# Side-chain edits in a minibinder against a YCII-related domain-containing protein

The site on this YCII-related domain-containing protein mixes acidic side chains, exposed loop backbone and hydrophobic patches. A binder must cover the nonpolar surface while compensating the polar groups that lose contact with water. Every structure and binding outcome described here is computed, not measured.

Target sequence: MSMWLTLVKTDPARAEEVRRTPDSAAALLDDESSSDAHGEDFRALGDIAEGRAEAEEGTVDWMDVYPALAQATGEGCTALEGDHGHDYVFVLTAAEVAAVTTGLAAEGWTGFLEIARFYEAAATEGRAVVGGIA

Starting minibinder, 69 residues: SRPPSKIELMFAAKEEYKAVRAAIGGVEPFLLRKEFLEELDKLPEDSPEKEELFNRFLEKLKKLAEENN

Predicted complex (target, then binder):
């Protein structure tokens, strides 16, 4: 099954607007040509994480081995409730983005995954992130 | 009114799995979820069997939680 992950770094106020008015998420997520957007194969990220976790720890849930990557991809997040018109949407505050960025470095993803570079930029800019999986 | 998508079922299954794993630990809830995801992947998006498969997964999780209680 092919699944596409879209991440958008955005100002903290805009991310809080998405929490209050979930249908506003579509305007951010549907503009994939924006310089603030990052798109990636969600399934491929999960396969990489699962394979690495199995090699290191055996039969385990990779989200327990790599909680920062789980949060970065939305799989470790709580779904945004409300009528946003998408299959799965999540929101990370600027503080959560900073914590995820630190965690991705500690998990050894910096320099290997493009998503780690995206989160580093978002953290440096003091931004929140809105993500969607379709 | 419309049937849930495979992605929606995937994330609903994640929430149910996390609740059971938090309660009983171990690898079995993880293996049940993995089996469910592998079987779901084989089904066409418009397959009526998606929800039946999800309900069987929920039933297996419930039995597992009861056996460890």
């Amino acid at each position: 099954m092919s699944m596409w992950l879209t991440l958008v770094k955005t100002d903290p106020a805009r991310a809080e607007e998405v929490r209050r008015t979930p249908d506003s998420a579509a305007a951010l997520l549907d503009d994939e040509s924006s310089s603030d957007a990052h798109g990636e194969d969600f399934r491929a990220l999960g396969d990489i994480a699962e394979g690495r976790a199995e090699a290191e720890e055996g039969t385990v849930d990779w989200m327990d081995v790599y909680p920062a990557l789980a949060q970065a991809t939305g799989e470790g997040c709580t779904a945004l409730e409300g009528d946003h018109g998408h299959d799965y949407v999540f929101v990370l505050t600027a503080a959560e983005v900073a914590a995820v960025t630190t965690g991705l470095a500690a998990e050894g993803w910096t320099g290997f995954l493009e998503i780690a570079r995206f989160y580093e930029a978002a953290a440096t800019e003091g931004r929140a992130v809105v993500g969607g999986i379709a | 009114s419309r049937p849930p998508s495979k992605i929606e079922l995937m994330f609903a299954a994640k929430e149910e799995y996390k609740a059971v794993r938090a309660a009983i630990g171990g690898v079995e809830p993880f293996l049940l979820r993995k089996e469910f995801l592998e079987e779901l992947d084989k089904l066409p998006e418009d397959s009526p069997e998606k929800e039946e498969l999800f309900n069987r997964f929920l039933e297996k999780l419930k039995k597992l939680a009861e056996e460890n209680n």

On the binder's first helix, I7, M10 and F11 cover a patch that includes target M3, F42 and Y88. Binder K14 meets the target loop around E75, while binder Y17 and R21 reach target D61. On the second helix, F30 rests against target T59, V60 and D61.

## Trial 1: K to R at position 14

With R14, the design is expected to be a weaker binder than the start. The lysine hydrogen-bonds to target Y88 and the backbone of E75 and C77. Arginine keeps the E75 backbone bond but turns toward target D61 and M63, apparently a poor exchange despite a new salt bridge.

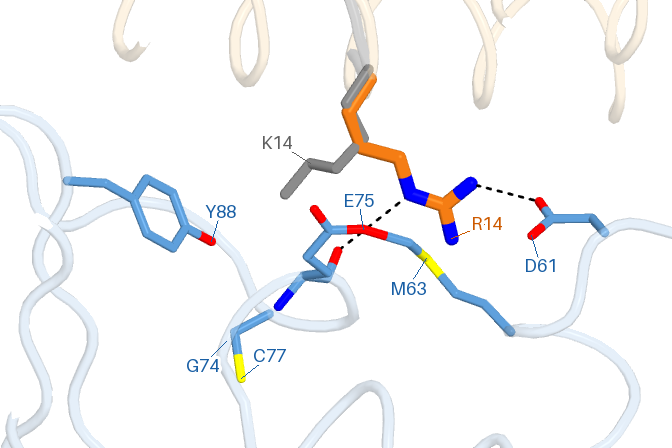
K to R at position 14, with the old side chain gray, the new one orange and target residues, including D61, E75 and Y88, blue. Each close-up shows one of several predicted models, with close polar atoms joined by dashes; the discussion ignores those that don't recur across predictions.

## Trial 2: I to Q at position 7

This edit yields a much weaker predicted binder. Isoleucine lies against target M3, D87 and A134, whereas the glutamine variant cannot be placed reliably. The starting interface may depend on that nonpolar contact.

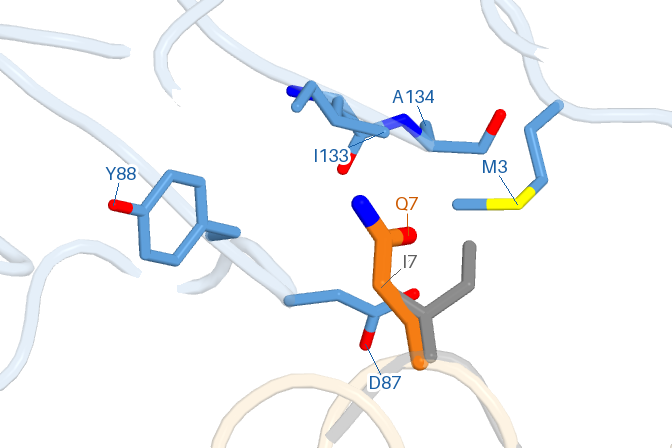
I to Q at position 7, overlaid on the earlier pose near target M3, D87 and A134.

## Trial 3: K to R at position 14, F to Y at position 30

The pair is expected to make a weaker binder, so the start remains the best design so far. Binder Y30 gains a hydrogen bond to target E50 and gives up T59. Binder R14 again lacks the lysine's bonds to target C77 and Y88, a plausible cost.

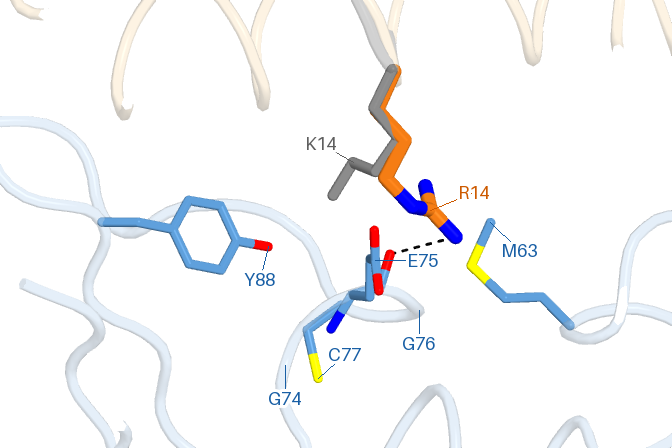
K to R at position 14, with target M63, E75, C77 and Y88.

## Trial 4: K to R at position 14, R to K at position 21, F to Y at position 30

Together these edits give a stronger predicted binder and are carried forward. Binder R14 now hydrogen-bonds to target Y88 and the backbone of G74, E75 and C77, and forms a salt bridge with E75. Binder Y30 bonds to target E50 and lies along V60 through M63.

Only position 21 differs from trial 3, yet K21 keeps the arginine's salt bridges to target D61 and D64. Its benefit may be indirect, letting R14 settle where its several hydrogen-bond donors find partners.

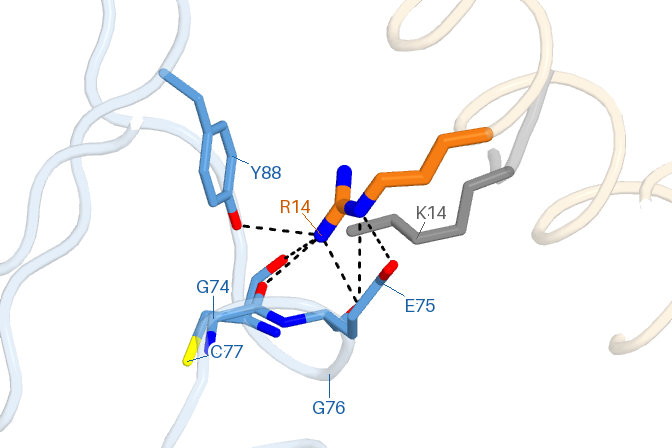
K to R at position 14, with target G74, E75, C77 and Y88.

## Trial 5: V to Y at position 27

The Y27 variant is expected to be a much weaker binder than the best design so far. Either residue touches target T59 and V60 from the second helix, but with tyrosine, binder Y30 loses target V60 and binder L31 loses target T59. The ring may push its neighbours away.

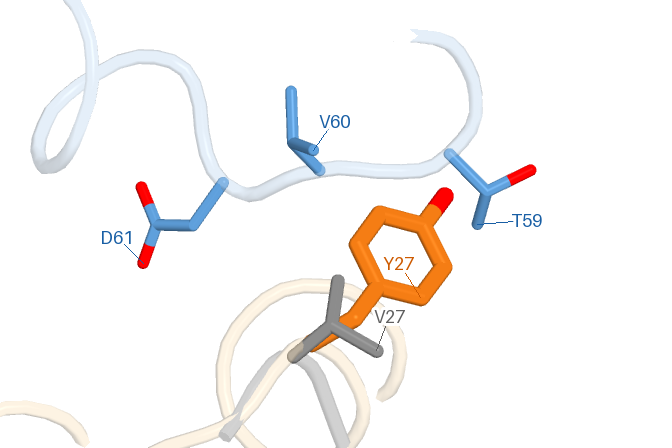
V to Y at position 27, beside target T59, V60 and D61.

## Trial 6: K to R at position 18, K to M at position 21

A much weaker binder is predicted, with no dependable bound arrangement. Beforehand, binder K18 on the first helix bonds to the backbone of target C77, and binder K21 pairs with target D61 and D64. Methionine cannot form those salt bridges, although this trial alone does not separate the edits.

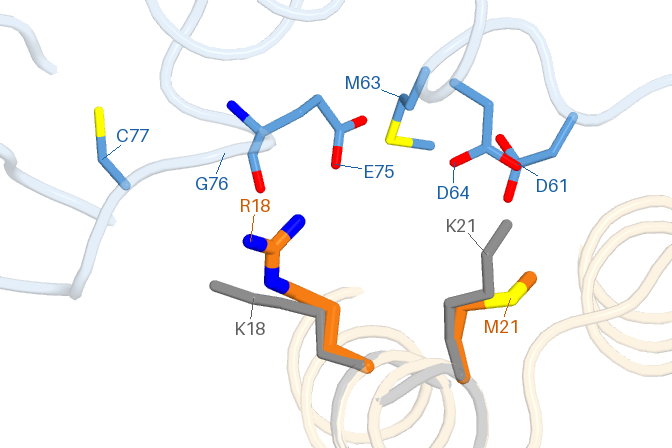
K to R at position 18 and K to M at position 21, overlaid on the earlier pose near target D61, D64 and C77.

## Trial 7: K to E at position 18, Y to S at position 30, D to P at position 41

This combination is expected to be a much weaker binder, and its placement is uncertain. It removes a hydrogen-bond donor to target C77, a ring covering target V60 through M63, and a salt bridge to target R43. Proline may also disturb the second helix. Any of these could contribute.

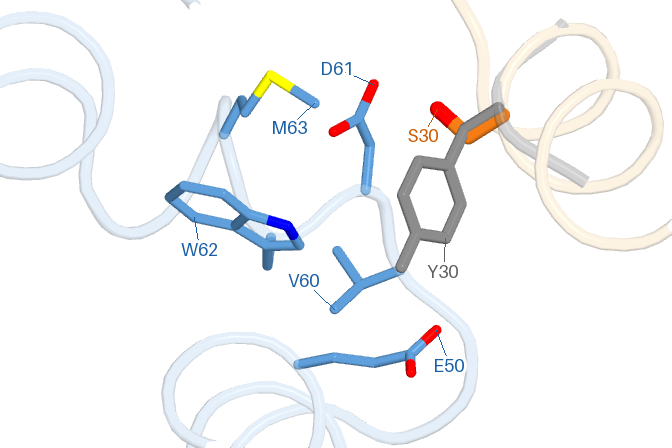
Y to S at position 30, overlaid on the earlier pose near target E50, V60 and W62.

## Trial 8: Y to R at position 17, D to Y at position 41

The result is a much weaker predicted binder whose new contacts cannot be assigned. Binder Y17 ordinarily bonds to target D61 and touches M63, while binder D41 pairs with target R43. Disturbing either end of the interface could be responsible.

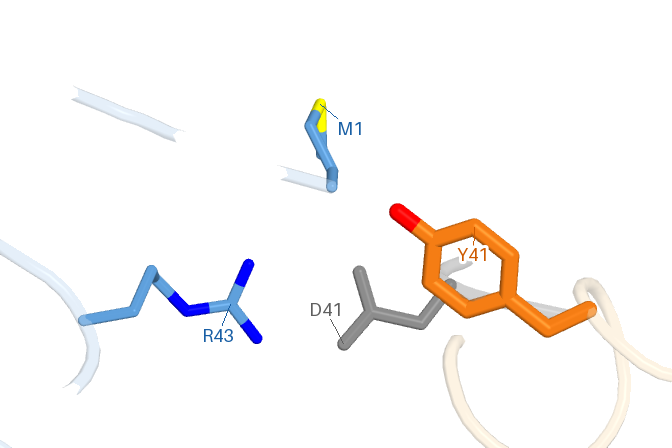
D to Y at position 41, overlaid on the earlier pose near target M1 and R43.

## Trial 9: K to Y at position 6, R to Y at position 14, V to L at position 27

These edits are expected to produce a much weaker binder. Binder Y6 adds target M3 to its M1 contact, and L27 keeps the valine's partners. Binder Y14 loses the salt bridge to target E75 and the bonds to G74, C77 and Y88, a likely but unisolated cause.

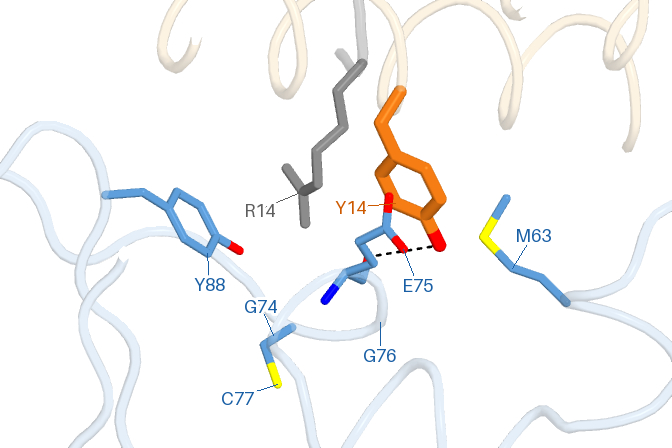
R to Y at position 14, with target M63, E75, C77 and Y88.

## Trial 10: F to N at position 11, K to E at position 34

The modelled outcome is a much weaker binder. Binder F11 contacts target M3, D87, Y88 and I133, of which asparagine retains only Y88. On the second helix, E34 gains a salt bridge to target R43 but puts a negative charge beside target E50, the lysine's former partner. Both lost packing and repulsion may matter.

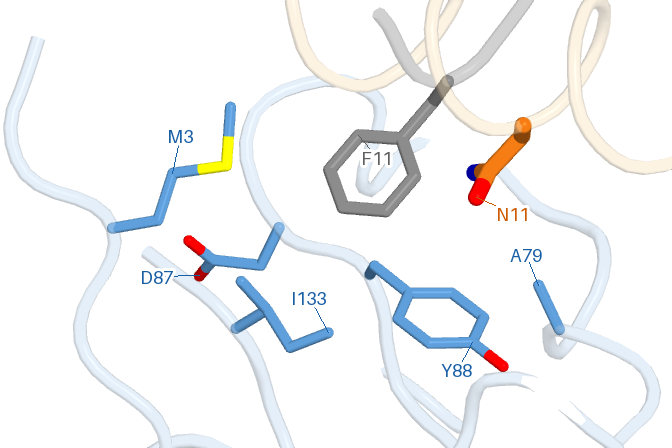
F to N at position 11, with target M3, Y88 and I133.

## Trial 11: F to Q at position 11

With Q11, a weaker binder is expected. Glutamine only grazes target A79, D87 and Y88 and loses the ring's contacts with M3 and I133. This suggests that the patch needs nonpolar bulk.

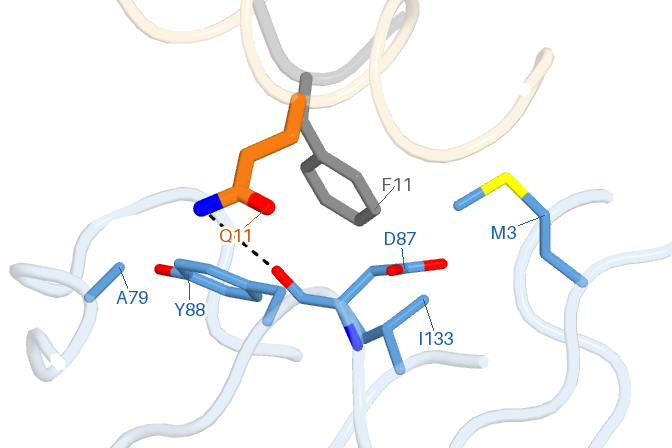
F to Q at position 11, with target A79, D87 and Y88.

## Trial 12: Y to S at position 17, K to R at position 21

This pair makes a much weaker predicted binder. Serine appears too short to replace the tyrosine's contacts with target D61 and M63, and binder R21 pairs only with target D64. Both positions thus release target D61, and their effects cannot be separated.

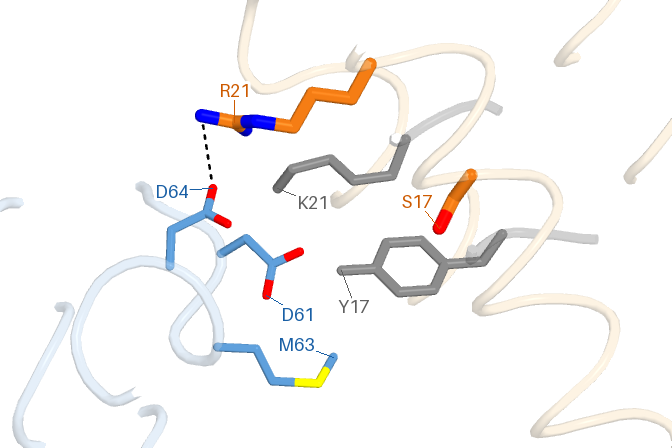
Y to S at position 17 and K to R at position 21, with target D61, M63 and D64.

## Trial 13: K to R at position 18

R18 alone is expected to give a stronger binder and is kept. The lysine's bond to the backbone of target C77 gives way to glancing contacts with target E75 through T78, which do not explain the gain. The result does point to binder M21 as the liability in trial 6.

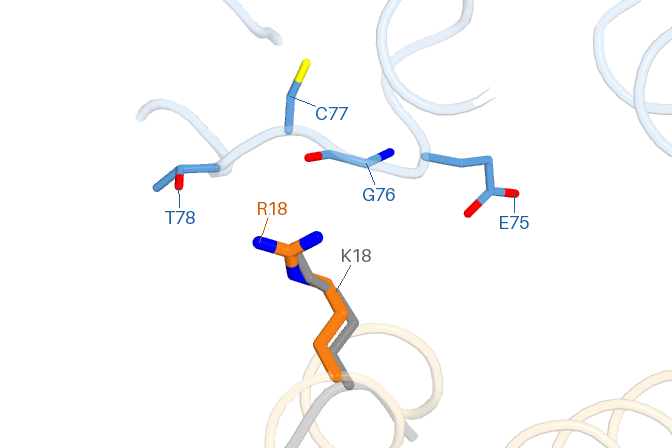
K to R at position 18, beside target E75 through T78.

## Trial 14: R to K at position 18, K to E at position 21

The variant is predicted to be a much weaker binder, without a reliable placement. Restoring K18 merely returns to the trial 4 design, which docks, so binder E21 is implicated. Its carboxylate probably repels target D61 and D64, which the lysine attracts.

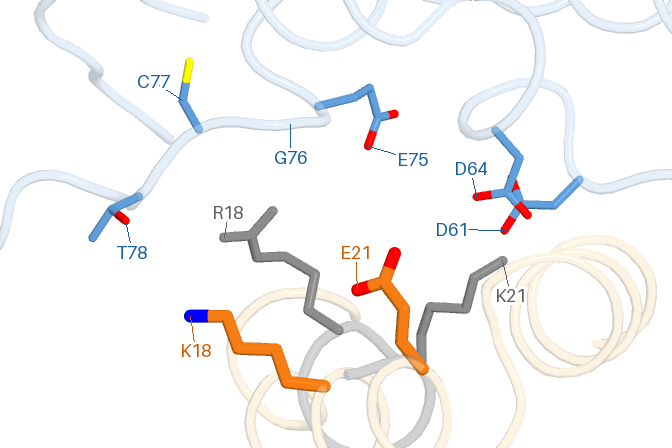
R to K at position 18 and K to E at position 21, overlaid on the earlier pose near target D61, D64 and C77.

## Trial 15: I to Q at position 7

Predicted binding is essentially unchanged, and I7 stays. Glutamine preserves the contacts with target M1, M3 and D87 and adds a hydrogen bond to D87, while binder R14 loses its bond to target Y88. The contrast with trial 2 suggests that the intervening edits reduce reliance on isoleucine.

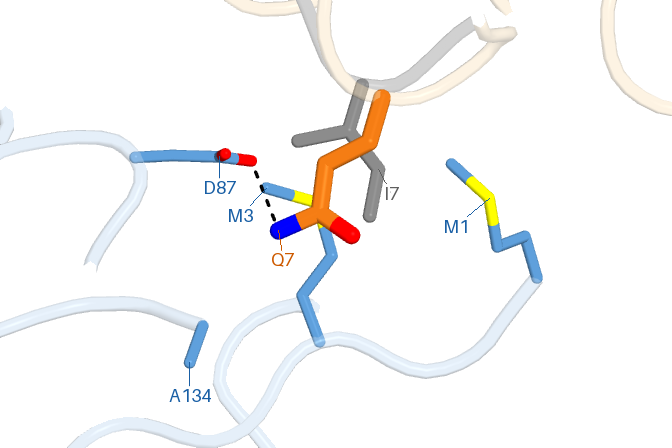
I to Q at position 7, with target M1, M3 and D87.

## Trial 16: F to Y at position 11

Y11 is expected to make a much weaker binder. The ring still meets target M3, D87, Y88 and I133, though binder I7 loses target M3. The hydroxyl may be poorly accommodated, but the contacts hardly account for so large an effect.

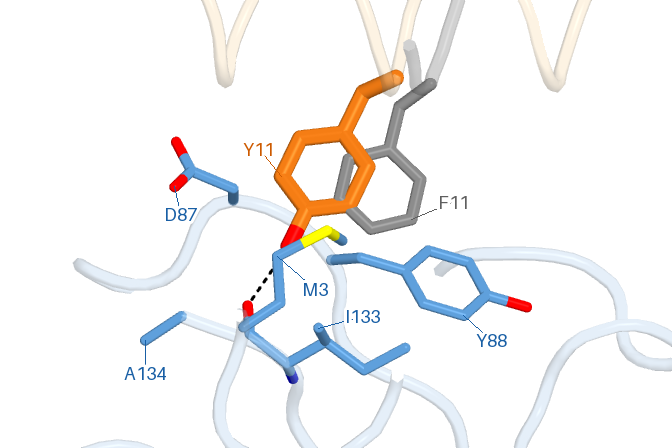
F to Y at position 11, with target M3, D87, Y88 and I133.

## Trial 17: F to K at position 11

The K11 variant is a weaker predicted binder. Lysine leaves target M3 and I133 and only brushes A79, L80, H84, D87 and Y88. A positive charge near target D87 does not appear to repay the lost aromatic packing.

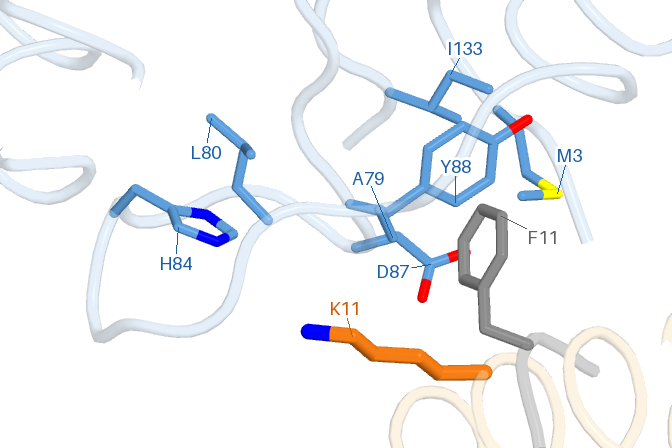
F to K at position 11, with target A79, H84, D87 and Y88.

## Trial 18: M to Y at position 10, R to Y at position 18

The two tyrosines are expected to give a stronger binder, and both are kept. Binder Y10 retains the methionine's contacts with target M1, M3 and R43, adds F42 and hydrogen-bonds to E75. Binder Y18 replaces loose loop contacts with packing against target E75 and a bond to its backbone. Jointly, these gains seem to outweigh binder R14 losing its bond to target G74 and its salt bridge to E75.

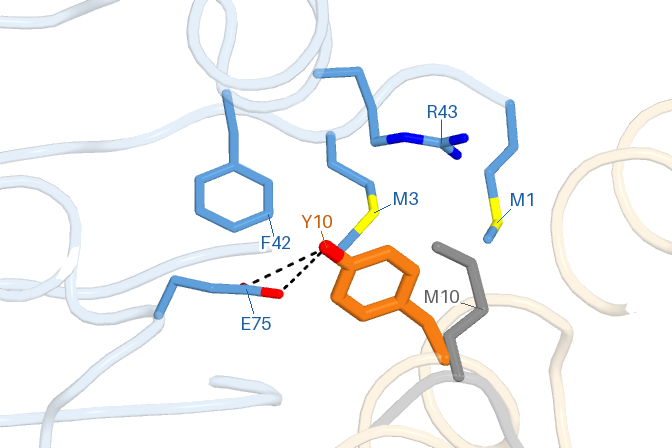
M to Y at position 10, with target M3, F42, R43 and E75.

## The resulting design

The trial 18 design is the best overall and is expected to be a much stronger binder than the start, with a confidently modelled interface. It differs from the start by Y10, R14, Y18, K21 and Y30.

Final sequence: SRPPSKIELYFAAREEYYAVKAAIGGVEPYLLRKEFLEELDKLPEDSPEKEELFNRFLEKLKKLAEENN

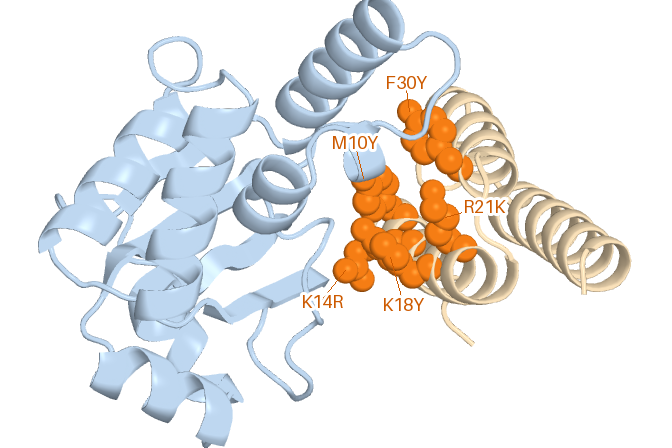
The final complex, with the target pale blue, the binder pale orange and side chains that differ from the start as orange spheres.

## What this target wants from a binder

The predictions favor a first helix that combines nonpolar packing with hydrogen-bond donors. Binder F11 covers target M3, Y88 and I133 and outperforms every replacement tried. Binder Y10 and Y18, favored as a pair, join R14 around target E75, although R14 is favored only in designs that also carry K21 and Y30. Target D61 and D64 suit a lysine at position 21, with binder Y17 also bonding to D61.

On the second helix, the favored designs keep a compact V27 and an aromatic Y30 against the target's T59 to M63 segment. Binder R33, K34 and D41 complement the charges of target E75, E50 and R43, respectively.

The predictions argue against polar or charged groups at position 11, including a tyrosine hydroxyl, a large ring at 27, and a neutral or acidic residue at 21. Serine at 17 or 30 and glutamate at 34 are also suspect, though they appear only alongside other edits. Position 7 tolerates glutamine in one background but not another, so isoleucine is the safer choice.